# Mutations in a nanobody directed at a YchJ-like domain

The target is a YchJ-like middle NTF2-like domain-containing protein from a Gammaproteobacteria bacterium, possibly represented here by a single domain. The binder is a 113-residue nanobody.

Target sequence: MKKQSPCPCNSGDLYASCCEPVLNGKLPRTAEQLMRSRYTAFTQNNEAYLLLSWHRSTRPKALNLADEKKIKWVDLKVLGHDPGETSAIVEFIARYKINGKAGKIHERSRFIKEGDRWFYVDGDQY

Starting binder sequence: QVQLQESGGGLVQPGGSLRLSCAASGTTIRYVKMGWYRQAPGKERELVASINFVGYKIYAESVEGRFTISRDNVKNTLYLQMNSLKPEDTAMYYCRDYSYDSWGQGTQVTVSS

This is the structural model for those sequences.
């Protein structure tokens, strides 16, 4: 995407100053930053980043995102963030369309920090 | 290690119903694509239904409207509800986890009068 584009994660910042540095190796400072970067990775079918940022205890072997190119992500809304030093919860709604039909993921996601790195663990979907 | 255990197959008359279950361990099915396949004698294994990580479902044309794929993320179990069964549905039915590319042992469905 162009350098002046809004970040797909709907933070209100430009991609180049929001998710792009994180996707390129900058460590997220908060679980919310990680969650936003993971949403942007989904919009880009960036499976490697999603697996890298997934805690090993719950990480799937593969996501096969190449088979899911029909998913068109529409927006992300962060509903809440319960921050902590080594664990955090982020609640969000991600909306998408497949073949013109709308859908959403509403999840309350758990994150843990090991060393300087945040990882996605799992979550409850509604 | 991933284990997929199918159950619920059996002998049923035309027009009958069966519900197949696939209990999964070593994988968390809600994050990944899962599917049901079947293989009749002398035929290649074919996709029956799949469900992806957002819950989007795909069905083979021959079963659409009669079969329903679903999953229970708490029990980590995939289901195939099969209604209005026909002799052509007779096959060994297999569960697949696309993340590990793993298959169950299969459960036999036989539809005959």
């Amino acid at each position: 995407m162009k350098k002046q584009s809004p970040c797909p994660c709907n933070s209100g910042d430009l991609y180049a100053s929001c998710c792009e540095p994180v996707l390129n190796g900058k460590l997220p400072r908060t679980a919310e930053q990680l969650m936003r970067s993971r949403y942007t990775a989904f919009t880009q079918n960036n499976e490697a980043y999603l697996l890298l940022s997934w805690h090993r205890s719950t990480r799937p072997k593969a996501l096969n995102l190449a088979d899911e190119k029909k998913i068109k992500w529409v927006d992300l809304k962060v509903l809440g963030h319960d921050p902590g030093e080594t664990s955090a919860i982020v609640e969000f709604i991600a909306r998408y369309k497949i073949n013109g039909k709308a859908g959403k993921i509403h999840e309350r996601s758990r994150f843990i920090k090991e060393g300087d790195r945040w990882f996605y663990v799992d979550g409850d979907q509604y | 290690q991933v284990q997929l255990q199918e159950s619920g197959g059996g002998l049923v008359q035309p027009g009958g119903s069966l519900r197949l279950s696939c209990a999964a361990s070593g994988t968390t099915i809600r994050y990944v694509k899962m599917g049901w396949y079947r293989q009749a004698p002398g035929k290649e294994r074919e996709l029956v239904a799949s469900i992806n990580f957002v819950g989007y479902k795909i069905y083979a044309e021959s079963v659409e409207g009669r079969f329903t794929i679903s999953r229970d993320n708490v029990k980590n179990t995939l289901y195939l509800q099969m209604n209005s069964l026909k002799p052509e549905d007779t096959a060994m039915y297999y569960c697949r986890d696309y993340s590990y590319d793993s298959w169950g042992q299969g459960t036999q469905v036989t539809v005959s009068s």

The site spans strands, helices and loops. The binder's CDR1 loop meets target Trp54, Pro60, Glu107 and Tyr120. CDR2 covers a hydrophobic patch including target Phe42, Leu65, Ile71 and Trp73, beside the acidic Glu68, while CDR3 lies along target Lys61 and Ala62. Numbering is sequential along each chain and follows no antibody scheme.

Nothing here is measured in a laboratory: all structures and outcomes are computed. Each step mutates the binder and compares it with the parent sequence, the best design up to that point.

## 1. Positions 56 and 98

The predicted effect of mutating tyrosine 56 to methionine and tyrosine 98 to threonine is detrimental. Met56 reaches target Ile71, Trp73 and Tyr96 but gives up the hydrogen bond to Asn99, and Thr98 settles against target Asn64. The pose shifts, pulling binder Phe53 off target Leu65 and Ile71. Neither mutation can be blamed alone, and neither is kept.

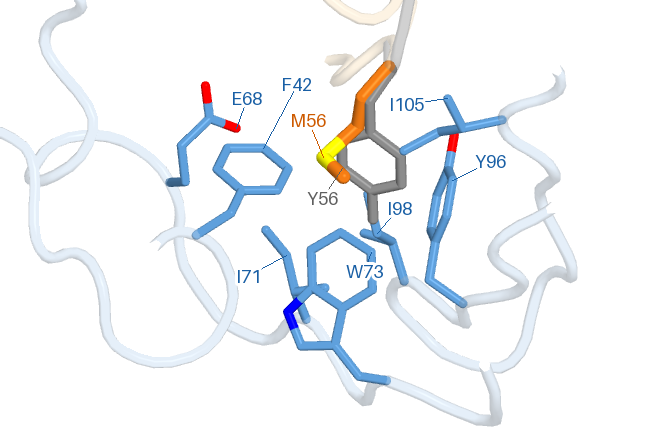
Tyrosine 56 to methionine near target Ile71, Trp73, Tyr96 and Ile98, with the old binder overlaid on the new pose (old side chain gray, new orange, target blue). Throughout, dashed lines are the polar contacts of just the one model drawn; only those that persist from model to model count as bonds in the text.

## 2. Position 31

When tyrosine 31 to leucine is modeled, the complex is strongly destabilized. The tyrosine lies against target Trp54, Tyr120 and Asp122, whereas leucine reaches only Trp54. Binder Arg30 also loses its salt bridge to target Glu107. A broad ring seems necessary to span this surface, and tyrosine stays.

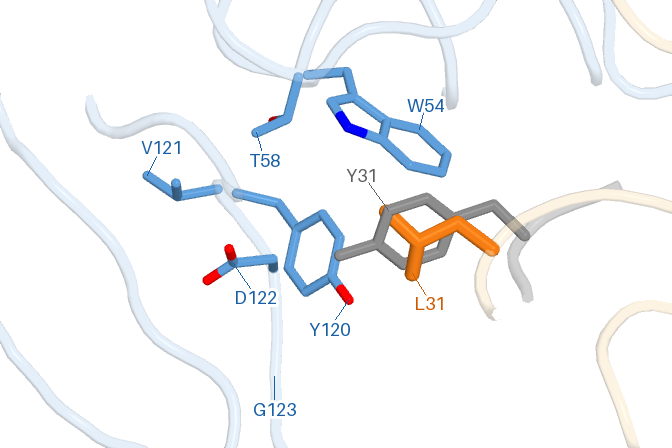
Tyrosine 31 to leucine, with target Trp54, Tyr120 and Asp122.

## 3. Position 53

Phenylalanine 53 to histidine is predicted to weaken binding greatly. Histidine still touches target Phe42, Leu65 and Glu68 but loses Ile71 and Trp73. Its smaller, polar ring probably suits the hydrophobic patch poorly. Although binder Lys33 gains a salt bridge to target Glu68, the variant is discarded.

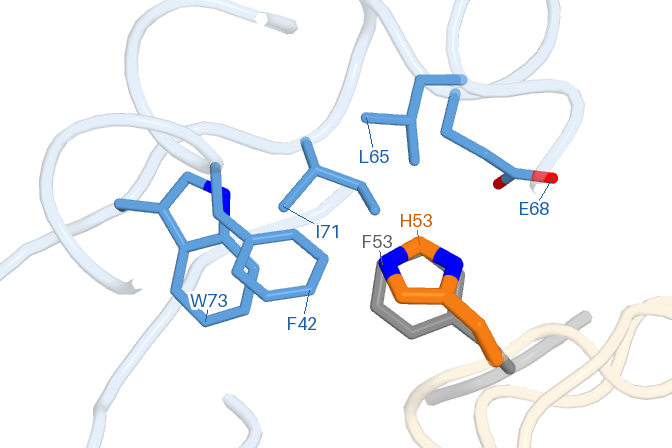
Phenylalanine 53 to histidine, with target Phe42, Leu65, Ile71 and Trp73.

## 4. Positions 53 and 98

For phenylalanine 53 to threonine with tyrosine 98 to asparagine, the predicted outcome is a large loss of affinity. The binder cannot be placed reliably, and the pair is dropped. Tyr98 only grazes target Asn64 in the parent sequence, so removing the well-packed Phe53 ring is the likelier cause, though this step cannot separate them.

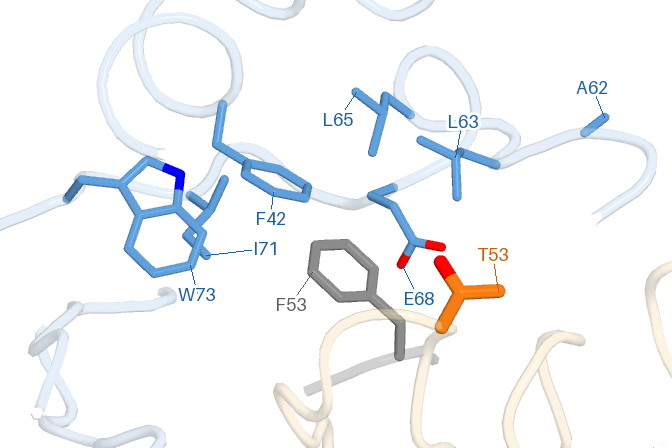
Phenylalanine 53 to threonine, with target Phe42, Leu65, Ile71 and Trp73.

## 5. Positions 30 and 100

The variant combining arginine 30 to threonine and tyrosine 100 to histidine is expected to perform far worse than the parent sequence. No dependable pose emerges. Threonine lacks the charge and reach with which Arg30 engages target Glu107 and the Gly123 backbone, while histidine alters the ring resting on target Lys61. Either could matter, and both are reverted.

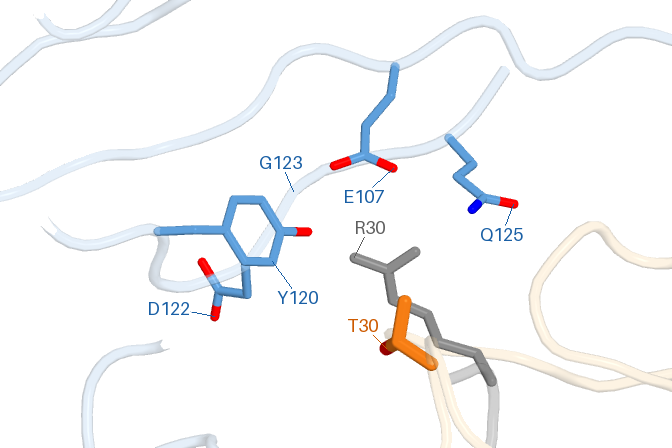
Arginine 30 to threonine, with target Glu107, Gly123 and Gln125.

## 6. Position 52

The computed effect of asparagine 52 to glutamate is strongly detrimental. Asparagine hydrogen-bonds to target Glu68. Glutamate instead touches target Asp67 and brings a negative charge close to Glu68, so repulsion is the probable cause. Binder Tyr56 also loses its hydrogen bond to target Asn99. Asparagine is retained.

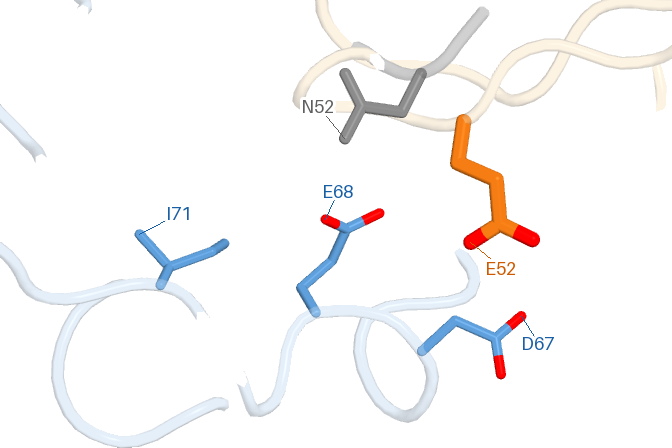
Asparagine 52 to glutamate, with target Asp67 and Glu68.

## 7. Position 53

Modeling phenylalanine 53 to serine leaves the complex severely destabilized, with no trustworthy binding pose. A small polar side chain presumably cannot cover target Phe42, Leu65, Ile71 and Trp73 as the ring does. The parent sequence stands.

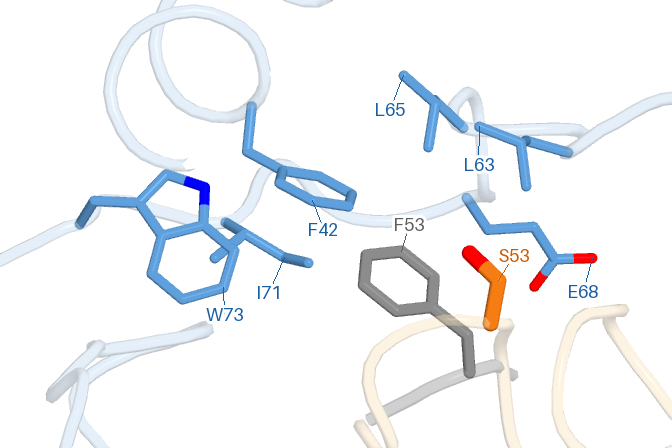
Phenylalanine 53 to serine, with target Phe42, Leu65, Ile71 and Trp73.

## 8. Positions 33 and 54

Lysine 33 to arginine and valine 54 to leucine are together predicted to strengthen binding. Lysine hardly reaches target Glu68, whereas arginine forms a salt bridge with it. Leucine keeps valine's contacts with target Ile71, Trp73, Tyr96 and Ile105 and extends to Ile98. Hydrogen bonds also appear from binder Tyr31 to target Tyr120 and from the binder's Tyr98 backbone to target Asn64. Charge pairing and fuller packing may both contribute, and the double mutant becomes the parent sequence.

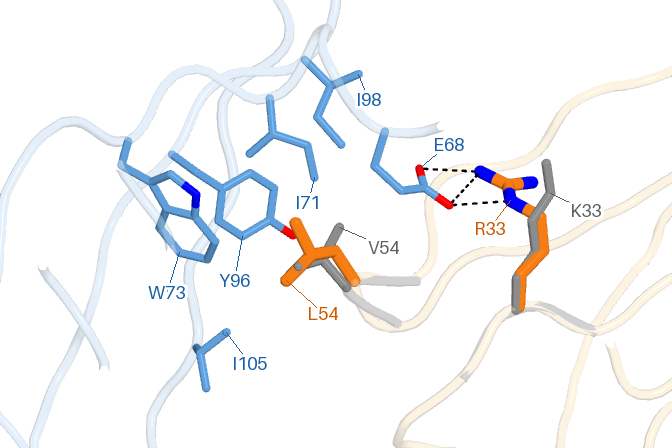
Valine 54 to leucine and lysine 33 to arginine, with target Glu68, Trp73, Tyr96 and Ile98.

## 9. Position 31

For tyrosine 31 to phenylalanine, the predicted outcome is a gain of affinity. The ring still lies against target Trp54, Tyr120 and Asp122, while the hydrogen bond to Tyr120 disappears. The ring therefore seems to matter more than the hydroxyl, although the contacts do not explain the improvement. Phe31 is carried forward.

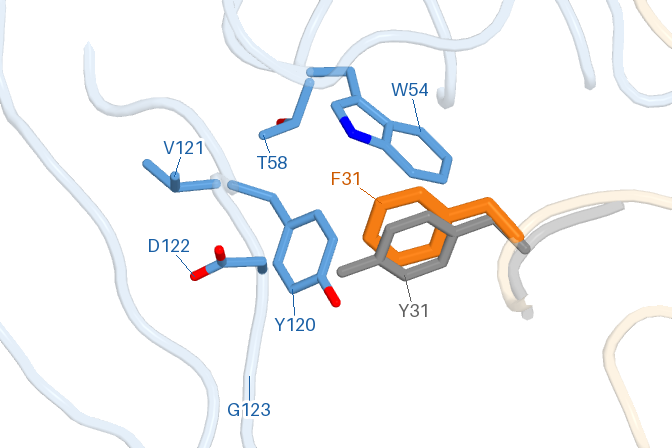
Tyrosine 31 to phenylalanine, with target Trp54, Tyr120 and Asp122.

## 10. Positions 52 and 99

With asparagine 52 to phenylalanine and serine 99 to tyrosine, the binder is expected to perform far worse than the parent sequence. Its position becomes uncertain. Bulky rings replace small residues that hydrogen-bond to target Glu68 and to the backbone of Lys61 and Ala62, respectively. Crowding at either site is plausible, and neither mutation is adopted.

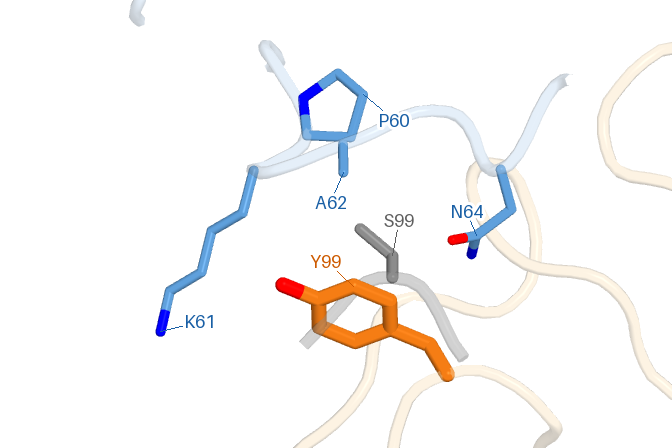
Serine 99 to tyrosine, with target Pro60, Lys61, Ala62 and Asn64.

## 11. Positions 28 and 58

The predicted effect of threonine 28 to isoleucine with isoleucine 58 to aspartate is favorable. Neither original residue makes lasting contact with the target. Ile28 now rests on target Thr58, and Asp58 forms a salt bridge with target Lys69. The pair appears to widen the interface, with individual contributions unresolved, and joins the parent sequence.

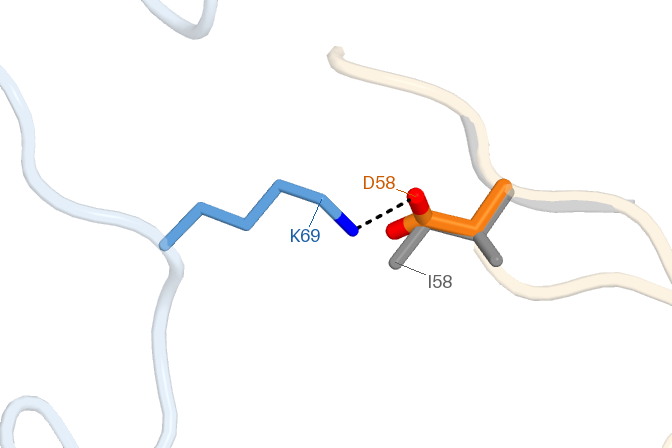
Isoleucine 58 to aspartate, with target Lys69.

## 12. Position 30

When arginine 30 to glutamate is modeled, the complex is destabilized. Arginine pairs with target Glu107 and hydrogen-bonds to the Gly123 backbone and, by this stage, Tyr120. Glutamate loses these interactions and places like charges together near Glu107. Its new hydrogen bond to target Gln125 apparently cannot compensate, so arginine remains.

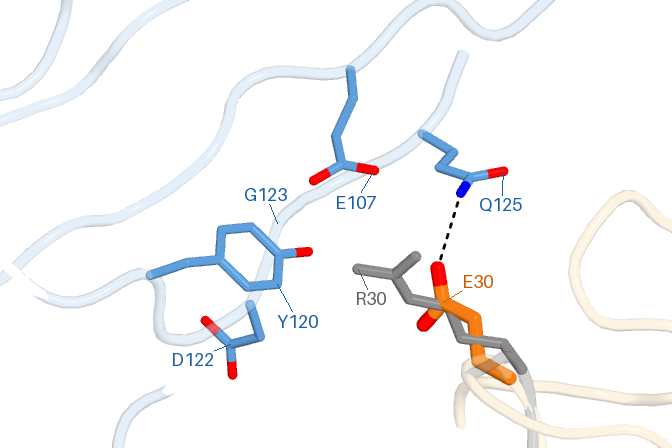
Arginine 30 to glutamate, with target Glu107, Tyr120, Gly123 and Gln125.

## 13. Position 53

Phenylalanine 53 to glutamate is predicted to weaken binding sharply, and no reliable complex forms. In the current parent sequence, the ring sits against target Phe42, Leu65 and Ile71. A carboxylate is probably costly to bury among them, particularly near target Glu68. The mutation is rejected.

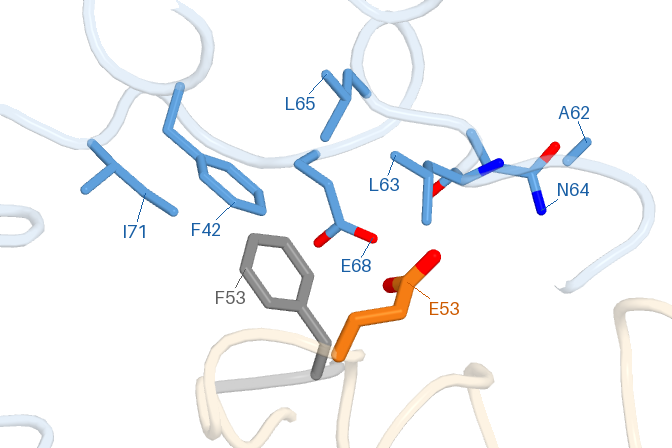
Phenylalanine 53 to glutamate, with target Phe42, Leu65, Glu68 and Ile71.

## 14. Positions 28 and 99

For isoleucine 28 to phenylalanine with serine 99 to glutamine, the prediction is a large loss of affinity. Phe28 still touches target Thr58, and Gln99 still hydrogen-bonds to the backbone of target Lys61 and Ala62. However, binder Val32 leaves target Pro60, and binder Asn52 no longer packs against target Glu68. The larger residues may disturb the fit, but the contacts explain little. Both are discarded.

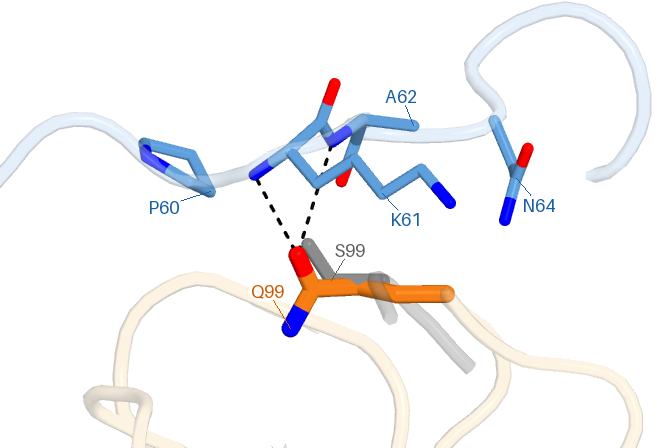
Serine 99 to glutamine, with target Lys61 and Ala62.

## 15. Positions 32 and 98

The variant carrying valine 32 to asparagine and tyrosine 98 to threonine is expected to perform far worse than the parent sequence. Asn32 only brushes target Pro60, and Thr98 loses the backbone hydrogen bond to target Asn64. Binder Arg30 also loses its hydrogen bonds to target Tyr120 and Gly123. Either mutation could be loosening the interface, and neither is retained.

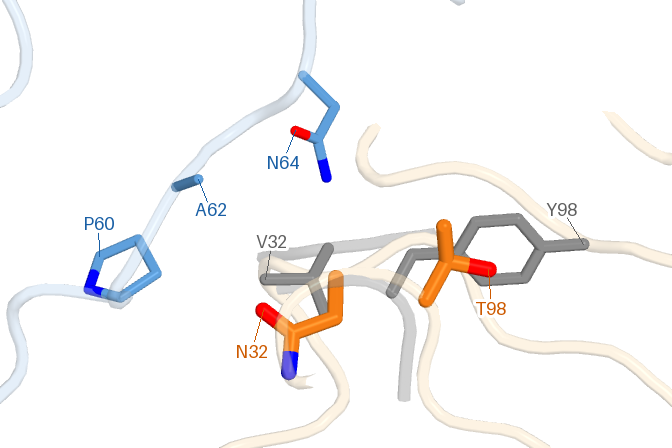
Valine 32 to asparagine and tyrosine 98 to threonine, with target Pro60 and Asn64.

## 16. Position 31

The computed effect of phenylalanine 31 to arginine is strongly detrimental. Arginine still touches target Trp54 and Tyr120 and even adds salt bridges to Glu107 and Asp122, though binder Arg30 loses its hydrogen bond to target Tyr120. The contacts alone do not explain the size of the loss. As with leucine, the missing aromatic ring is a plausible cause, and phenylalanine stays.

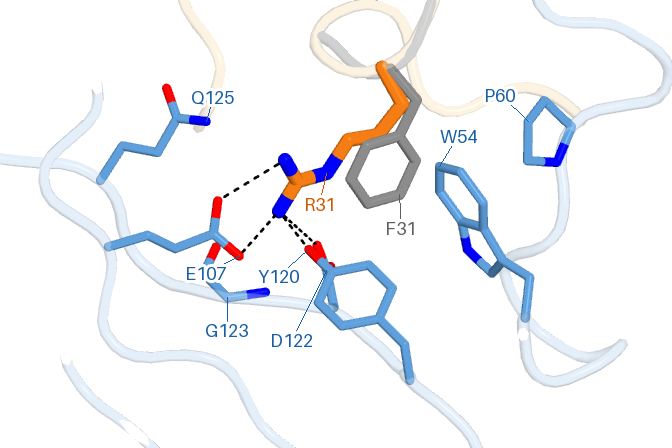
Phenylalanine 31 to arginine, with target Trp54, Glu107, Tyr120 and Asp122.

## 17. Position 53

Modeling phenylalanine 53 to isoleucine greatly destabilizes the complex. Isoleucine scarcely reaches target Phe42 and loses Leu65 and Ile71, while binder Val32 slips off target Pro60. Hydrophobicity alone thus seems insufficient without the size and shape of the phenyl ring. The parent sequence is unchanged.

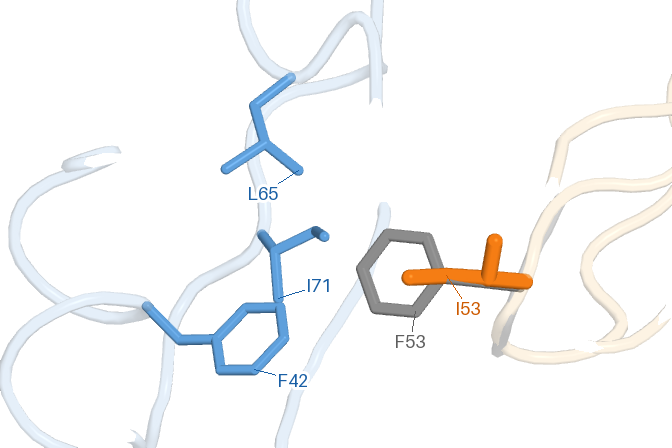
Phenylalanine 53 to isoleucine, with target Phe42, Leu65 and Ile71.

## 18. Positions 32 and 56

Valine 32 to tyrosine and tyrosine 56 to leucine are together predicted to weaken binding severely, leaving the pose unresolved. Tyr32 may be too large beside target Pro60, and Leu56 has no hydroxyl to offer target Asn99. The effects cannot be separated, and the pair is dropped.

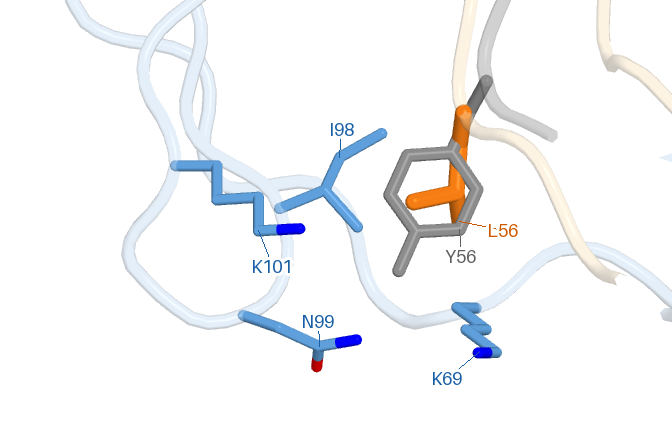
Tyrosine 56 to leucine, with target Lys69, Ile98 and Asn99.

## 19. Position 56

For tyrosine 56 to arginine, the predicted outcome is a large loss of affinity. Arginine keeps contact with target Ile98 but loses Lys69 and the hydrogen bond to Asn99, and binder Leu54 parts from target Trp73. Tyrosine's combination of ring and hydroxyl appears hard to replace, and it is retained.

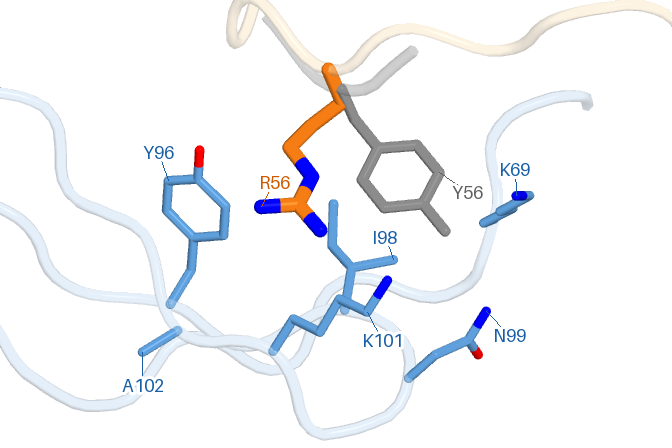
Tyrosine 56 to arginine, with target Lys69, Ile98 and Asn99.

## What the target asks of a binder

The best design is the one reached in step 11, carrying Ile28, Phe31, Arg33, Leu54 and Asp58. Its interface is modeled with confidence, and its predicted binding is far better than that of the starting sequence.

Final binder sequence: QVQLQESGGGLVQPGGSLRLSCAASGTIIRFVRMGWYRQAPGKERELVASINFLGYKDYAESVEGRFTISRDNVKNTLYLQMNSLKPEDTAMYYCRDYSYDSWGQGTQVTVSS

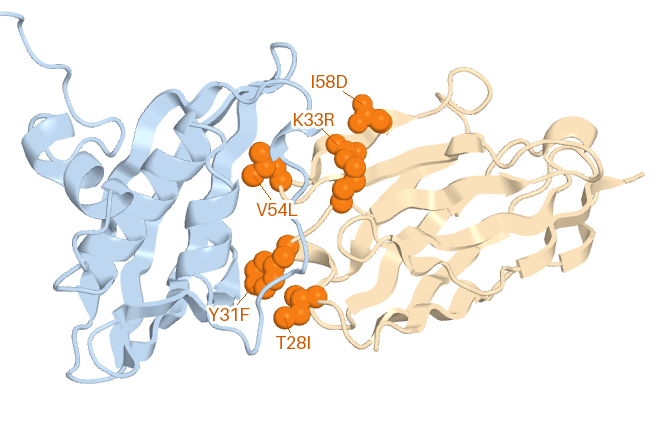
The final complex, with the target in pale blue, the binder in pale orange and side chains differing from the start as orange spheres.

The predictions favor an interface built on aromatic residues. The binder needs phenylalanine at 53 against target Phe42, Leu65 and Ile71, a ring at 31 (preferably phenylalanine) against target Trp54 and Tyr120, and tyrosine at 56 beside target Ile98 and Asn99.

Around this core, they favor complementary polar groups, with binder Arg30 facing target Glu107 and binder Asn52 facing target Glu68. Binder Arg33 with Leu54, and Ile28 with Asp58, each add a salt bridge and further packing, but are supported only as pairs. Compact residues at binder positions 32 and 99 look prudent, though these too are varied only in double mutants.

The predictions argue against acidic side chains near target Glu68 or Glu107, and against replacing the key rings with smaller or charged residues, even when new salt bridges result.